# Side-chain swaps in a minibinder against a Motiliproteus Sel1 repeat protein

The starting design was a 93-residue minibinder directed at a Sel1 repeat family protein from Motiliproteus, whose sequence here may represent a single domain.

Target: MRNAITSLWLGLVLALGSPLGFGQTPDSLSETDMALGYYKPLAEQGGAYAQLTIGEIYMEGAGVKQDLVEAYAWFAVASAQGVDEATAIMEHVYTKLDEAEREQARALAEQYIEHYSAP

Starting binder: MNLDGLSEEPVMAVLRLLFKRARRIKRRLDEQRARAGDPDSARLSPTTEEMIEEFLAAVEAALARPGLKPAHREELEEARALARELLEKYGAP

Folding the sequences together gives this model.
């Protein structure tokens, strides 16, 4: 627990003050684009909280075009890793998808669970 | 493009996302508690509790920064109150 709390806070501070956070997000990007750039590598490495956060960014369209299929897939990985909040959101998002999007969301979720779950 | 407050605005943008998450969690748990009629039936899971503890720590660190704009301080104080309420009401005993 102590390491997870420190990791998210330290990661936020490092992203805002590090070359990766600022050197990879020039002035043309919004503040939310900086958050996506910080959380996406963490989510791809299996960070369940980062996976929840990336899903929320796509669900809200915060700094990116809203993409509920992408959001669903990231929530699915976080849910498979035991993040209760992600499980609660998945059902809500799913009701907003049409049939073609639901097929895409399920397929993408399966791919993301295979590729981005922590070992 | 507004360059004023660049040092605070990225931090606030992330914290606003986490604040929305915390409000959503509270709404869900309040509904669960009301339906069940048993205060112990709605609790933060260990992973969700850890996530809220981390949010609280981040908010407290942001509140400690010098030169914080008054509007940002008000947002952070609300976020702190919400995080503390969640942990007290739904956290492990």
């Amino acid at each position: 627990m102590r390491n997870a709390i420190t990791s998210l806070w330290l990661g936020l501070v490092l992203a805002l003050g590090s070359p990766l956070g600022f050197g990879q997000t020039p002035d043309s990007l919004s503040e939310t684009d900086m958050a996506l750039g910080y959380y996406k590598p963490l989510a791809e490495q299996g960070g369940a909280y980062a996976q929840l956060t990336i899903g929320e960014i796509y669900m809200e369209g915060a700094g990116v075009k809203q993409d509920l299929v992408e959001a669903y897939a990231w929530f699915a990985v976080a849910s498979a890793q035991g993040v209760d909040e992600a499980t609660a959101i998945m059902e809500h998002v799913y009701t907003k998808l049409d049939e073609a999007e639901r097929e895409q969301a399920r397929a993408l979720a399966e791919q993301y669970i295979e590729h981005y779950s922590a070992p | 493009m507004n360059l004023d407050g660049l040092s605070e605005e990225p931090v606030m943008a992330v914290l606003r996302l986490l604040f929305k998450r915390a409000r959503r969690i509270k709404r869900r748990l309040d509904e669960q508690r009301a339906r069940a009629g048993d205060p112990d039936s709605a609790r933060l899971s260990p992973t969700t509790e850890e996530m809220i503890e981390e949010f609280l720590a981040a908010v407290e660190a942001a509140l400690a920064r010098p030169g914080l704009k008054p509007a940002h301080r008000e947002e952070l104080e609300e976020a702190r109150a919400l995080a503390r309420e969640l942990l007290e009401k739904y956290g492990a005993p």

All structures and binding effects described here were computed, not measured.

The binder sat on the target mainly through its first helix. Binder P10, V11, A13, V14 and L17 lay against a mostly nonpolar surface that included target L12, L16, M34, Y39 and I57. Further along, binder K20, R21, R24 and R28 formed salt bridges with target E56, E60 and E85. The second helix reached target I5, W9, Y49 and L52. Each mutant was made from the running best and compared with it.

## 1. P10A

P10A gave a much better predicted binder and became the running best. In the first helix, proline had touched target L16 and M34, whereas alanine kept only M34. The binder shifted, giving up contacts with target W9 and L12 while settling its L3 and L6 on target Y38 and its E9 on target M34. The small, helix-friendly alanine may have permitted this new seating.

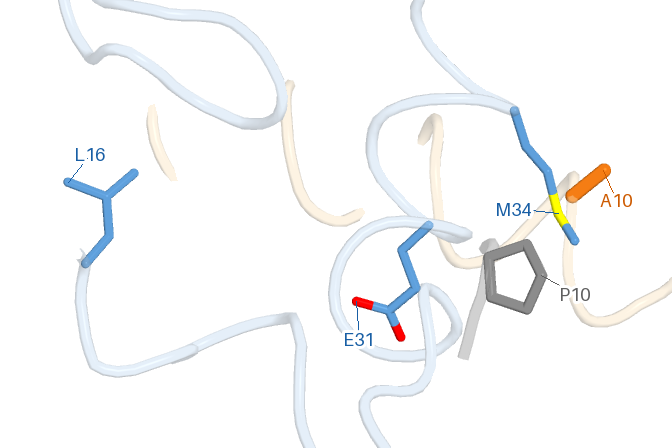
P10A near target L16, E31 and M34, with the old side chain gray, the new one orange and target residues blue. Throughout, dashed lines are the polar contacts of just the one model drawn; the text counts only contacts that most of the models share.

## 2. L3K

With L3K, predicted affinity decreased sharply. Leucine in the N-terminal loop had rested on target Y38, but lysine found no stable partner. The binder moved, and its L6 and V14 also left Y38, suggesting that a nonpolar side chain here helped anchor the loop on the ring.

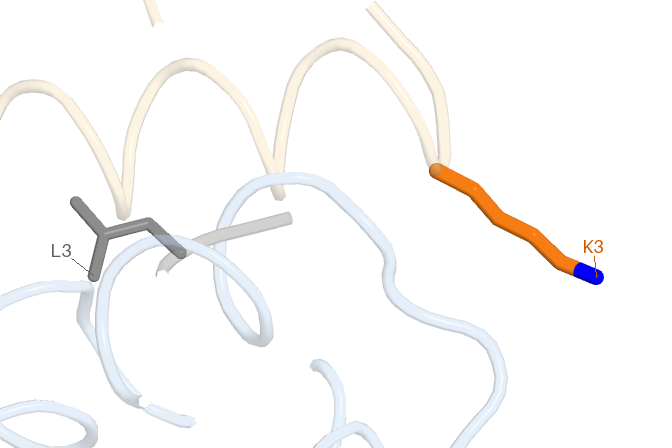
L3K, with the old binder superimposed on the new pose.

## 3. A13M

The modelled interface deteriorated greatly with A13M. Methionine, like alanine, touched target E31 from the first helix, but the binder was displaced and its L3 and E9 lost target Y38 and M34, respectively. There was probably too little room for the longer side chain.

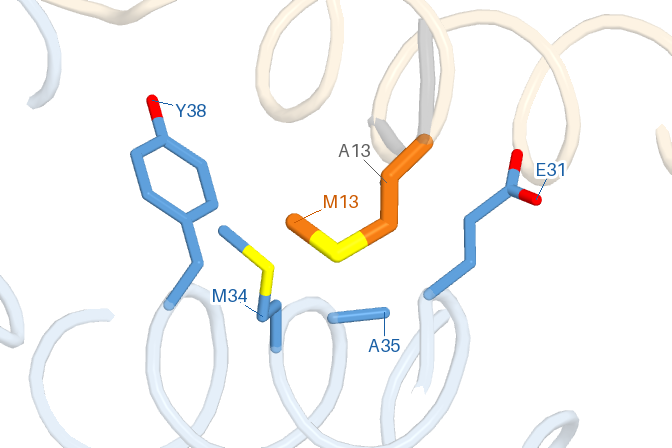
A13M near target E31, M34, A35 and Y38, with the old binder superimposed on the new pose.

## 4. R28K

R28K left predicted affinity about the same and was not kept. Lysine preserved the positive charge and the salt bridge from the first helix to target E85. New contacts elsewhere, including binder M1 with target Y38 and Y39, brought no clear benefit.

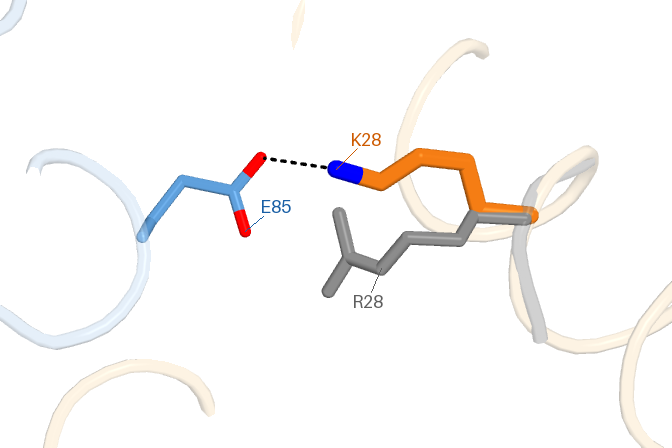
R28K beside target E85.

## 5. E50D/E54Q

The E50D/E54Q pair was computed to be favorable and joined P10A in the running best. Both positions faced target Y49 from the second helix. Aspartate retained the hydrogen bond and packing of binder E50, while glutamine lay against a ring that binder E54 had only grazed. Binder M1 also gained target Y38 and Y39, and the binder V14 backbone hydrogen-bonded to Y39. Closer packing on Y49 may have helped, but neither swap was tested alone.

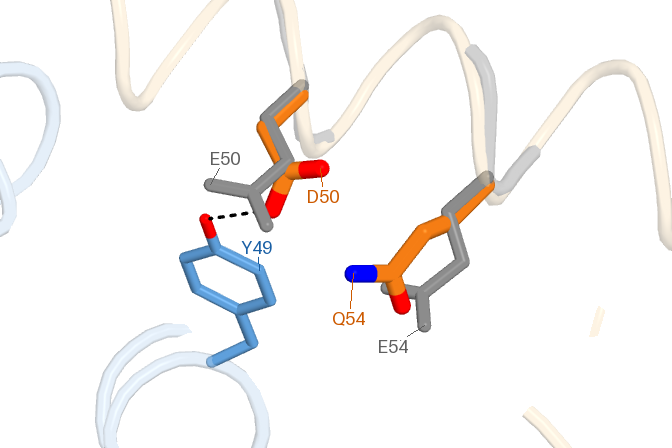
E50D/E54Q beside target Y49.

## 6. L6I

L6I produced a far poorer predicted binder. Leucine in the N-terminal loop had contacted target Y38, whereas isoleucine met target M34 in a shifted pose, and binder M1 and L3 lost Y38 too. The two side chains are similar in size and hydrophobicity, so branching next to the backbone was a plausible cause.

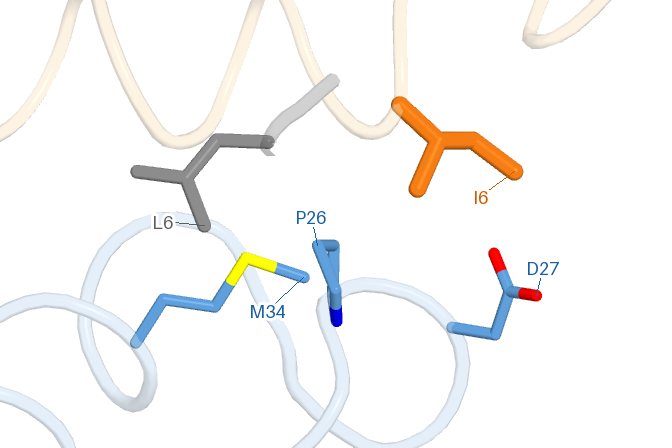
L6I near target P26, D27 and M34, with the old binder superimposed on the new pose.

## 7. I25Q

Predicted affinity decreased with I25Q. Isoleucine in the first helix had packed against target E85, and glutamine hydrogen-bonded to it instead. The salt bridge from binder R28 to E85 disappeared, as did packing on target E60 and D84. The new hydrogen bond apparently did not make up for the lost nonpolar support.

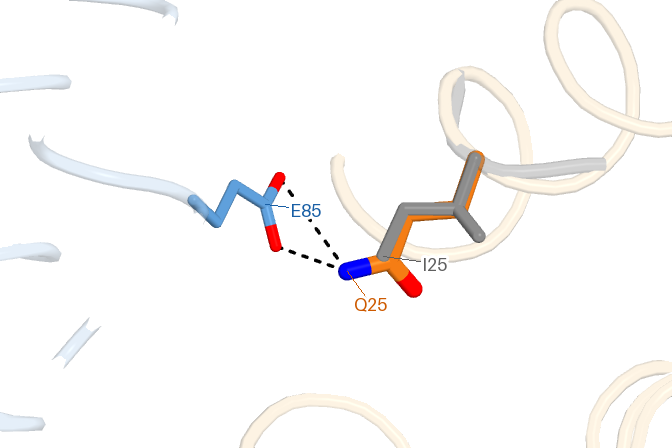
I25Q beside target E85.

## 8. A10Y/Q54F

A10Y/Q54F was computed to be strongly unfavorable. Tyrosine added target Y38 to the M34 contact that alanine had made, while phenylalanine left glutamine's partner, target Y49, for target W9 and L12. The binder shifted, and its M1 and L3 came off Y38. Either ring could have disturbed the fit.

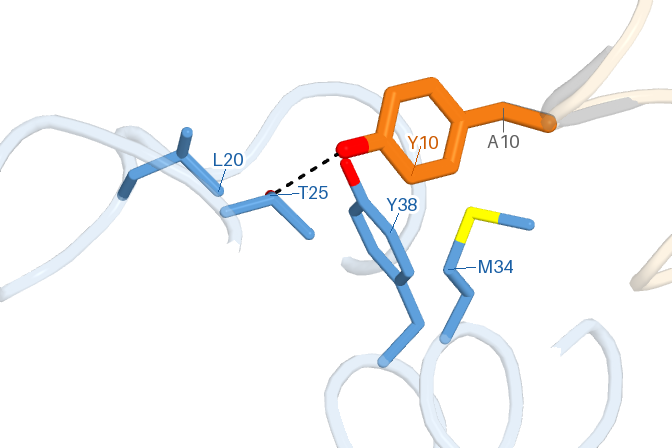
A10Y near target L20, T25, M34 and Y38, with the old binder superimposed on the new pose.

## 9. L18P

The modelled interface improved with L18P, which was carried forward in the running best. Leucine had only brushed target Y39 and T53, and proline just brushed Y39. The contacts did not explain the gain, which was unusual for a proline inside a helix.

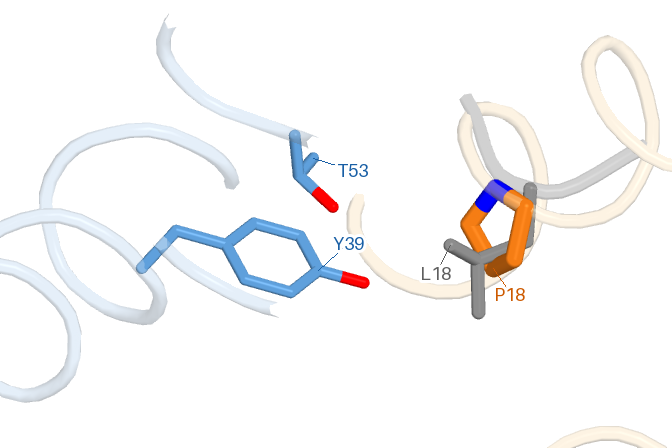
L18P near target Y39 and T53.

## 10. R16F/P18W

R16F/P18W was a much poorer predicted binder. In the first helix, phenylalanine exchanged arginine's salt bridge with target E31 for contacts with target L8 and L12. Tryptophan hydrogen-bonded to target Y39, which proline had hardly reached, and the binder changed position. Lost charge pairing, added bulk or both may have been responsible.

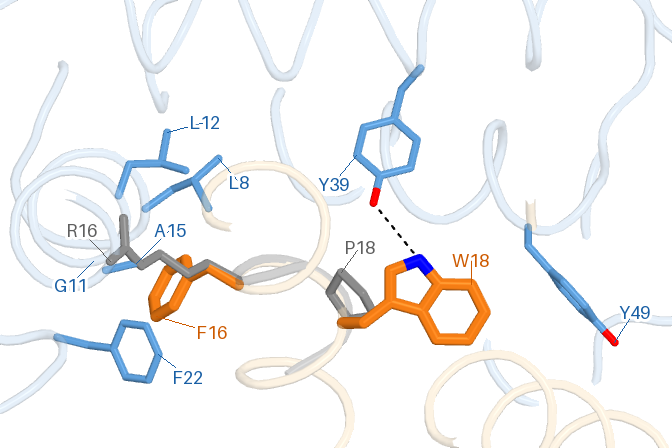
R16F/P18W near target L8, L12, Y39 and Y49, with the old binder superimposed on the new pose.

## 11. V14Q

V14Q caused a large decrease in predicted affinity. Valine in the first helix had fitted against target Y38 and Y39, with a backbone hydrogen bond to Y39. Glutamine only skimmed target W9, L10 and V13 in an altered pose, and binder M1, N2 and L3 lost contacts with the tyrosines. The aromatic patch seemed to suit a compact, nonpolar partner.

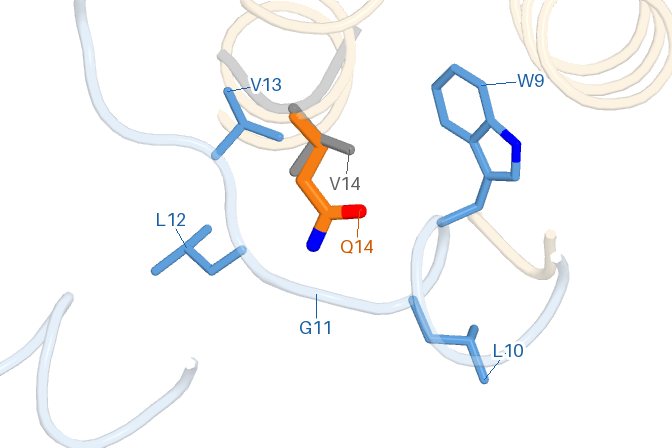
V14Q near target W9, L10 and V13, with the old binder superimposed on the new pose.

## 12. R21L/R24N

The modelled interface deteriorated markedly with R21L/R24N. Binder R21 had packed on target L52, hydrogen-bonded to target T53 and paired with target E56, while binder R24 bridged E56 and target E85. Leucine only packed on L52 and E56, and asparagine held no lasting contact. Removing both charges from this acidic patch probably explained the loss, though their shares could not be separated.

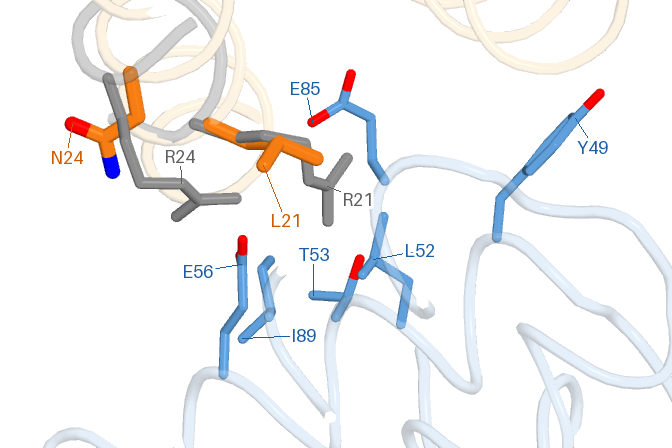
R21L/R24N near target L52, T53, E56 and E85.

## 13. T47Q

T47Q had little effect on predicted affinity and was not retained. In the second helix, glutamine kept threonine's hydrogen bonds to target Y49 and the target D84 backbone. It added a side-chain hydrogen bond to Y49 and packing on target Y49, G82 and V83, while binder S45 stopped packing on D84. The extra contacts yielded no net gain.

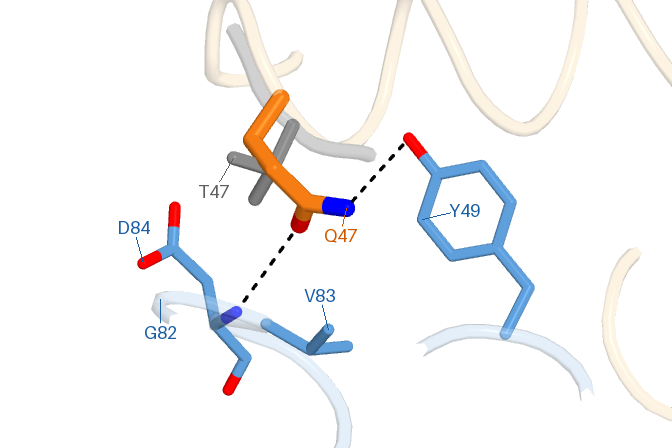
T47Q near target Y49, G82, V83 and D84.

## 14. R21N

R21N alone was computed to be highly unfavorable. Asparagine touched target E56 but lacked arginine's salt bridge to it and the contacts with target L52 and T53. Binder R24 also lost its bridge to target E85. Both replacements tried at position 21 were shorter and uncharged, suggesting a need for arginine's reach and charge.

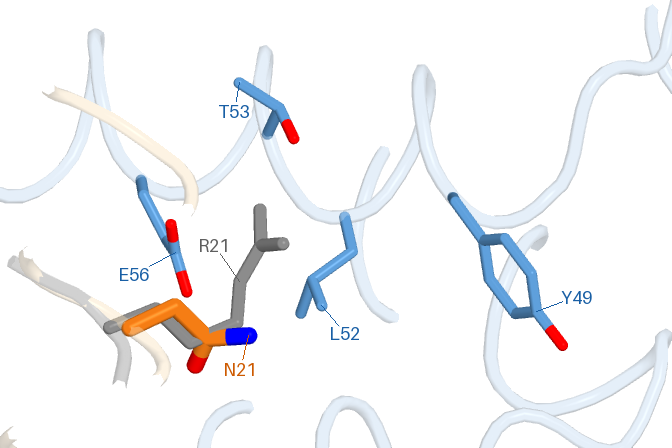
R21N near target Y49, L52, T53 and E56.

## 15. A13H

A13H gave a poorer predicted binder. Alanine had contacted target E31 and M34, but histidine retained only M34. The binder shifted, breaking the salt bridge between its R16 and target E31. As with methionine, the likely problem was excess size.

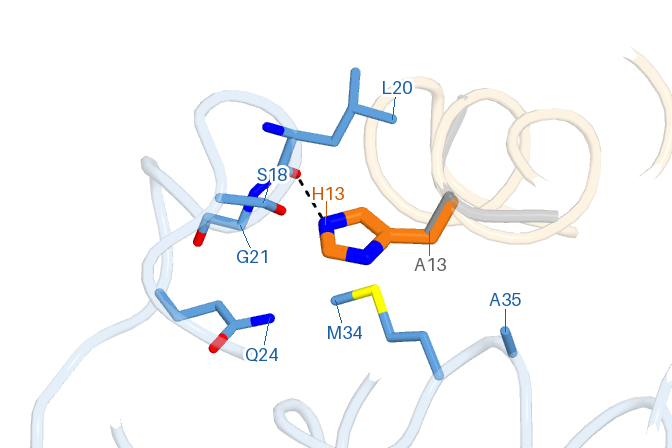
A13H near target L20, Q24, M34 and A35, with the old binder superimposed on the new pose.

## 16. L17P

The modelled interface was about as good with L17P, and the running best stood. Leucine in the first helix had touched target Y39, T53 and I57, while proline reached only T53. Binder L3 left target Y38, and binder R21 gained packing on target E56. The contacts did not make clear why this was tolerated.

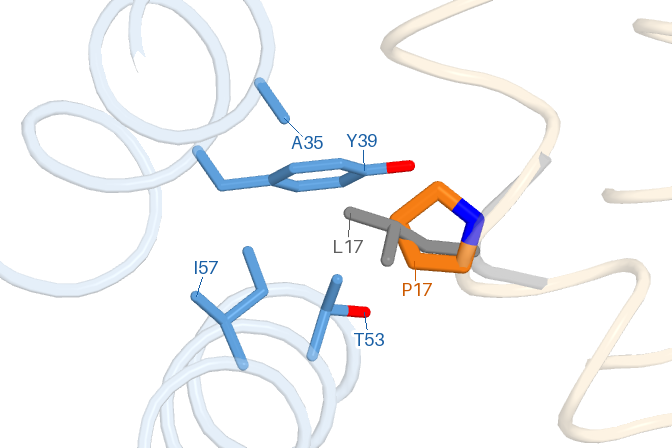
L17P near target A35, Y39, T53 and I57.

## 17. R28K

Repeated on the current running best, R28K was again computed to be roughly neutral and was not kept. This time lysine lost arginine's salt bridge and only grazed target E85 and A88, suggesting that this bridge contributed little.

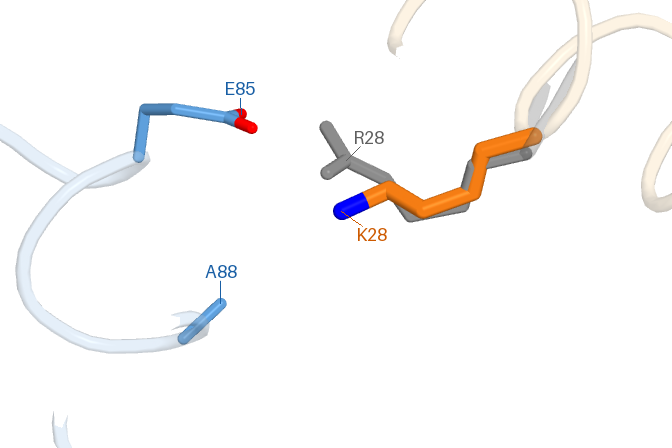
R28K near target E85 and A88.

## The best design and what the target favors

The best design overall carried P10A/L18P/E50D/E54Q and was a far better predicted binder than the start, with a confidently modelled interface.

Final binder: MNLDGLSEEAVMAVLRLPFKRARRIKRRLDEQRARAGDPDSARLSPTTEDMIEQFLAAVEAALARPGLKPAHREELEEARALARELLEKYGAP

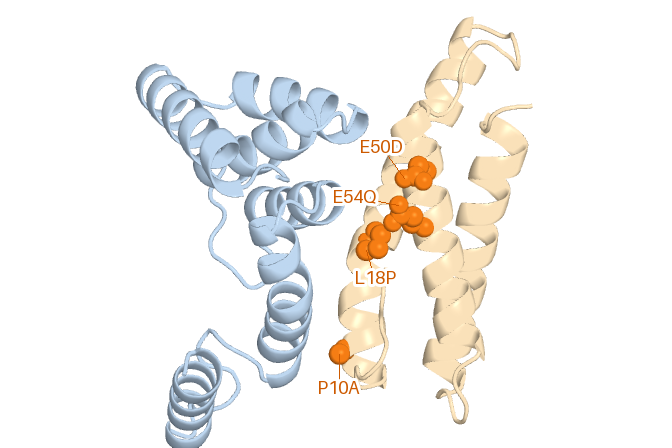
The final complex, with the target pale blue, the binder pale orange and the side chains that differ from the start as orange spheres.

The predictions favored a close, nonpolar fit around target M34, Y38 and Y39, with leucines at binder positions 3 and 6, a compact valine at 14 and alanines at 10 and 13. At the acidic patch around target E56 and E85, they favored the long, charged binder R21, probably assisted by R24, with nonpolar I25 alongside. Target Y49 was well served by binder D50 and Q54 together. Proline was preferred to leucine at binder position 18 for unclear reasons, while positions 17, 28 and 47 tolerated the swaps tried.

The predictions argued against polar side chains at binder positions 3, 14 and 25, isoleucine at 6, bulk at 13 and loss of the arginine at 21. Both pairs of aromatic swaps were also disfavored, and every swap that pulled the N-terminal loop off target Y38 while shifting the binder greatly decreased predicted affinity.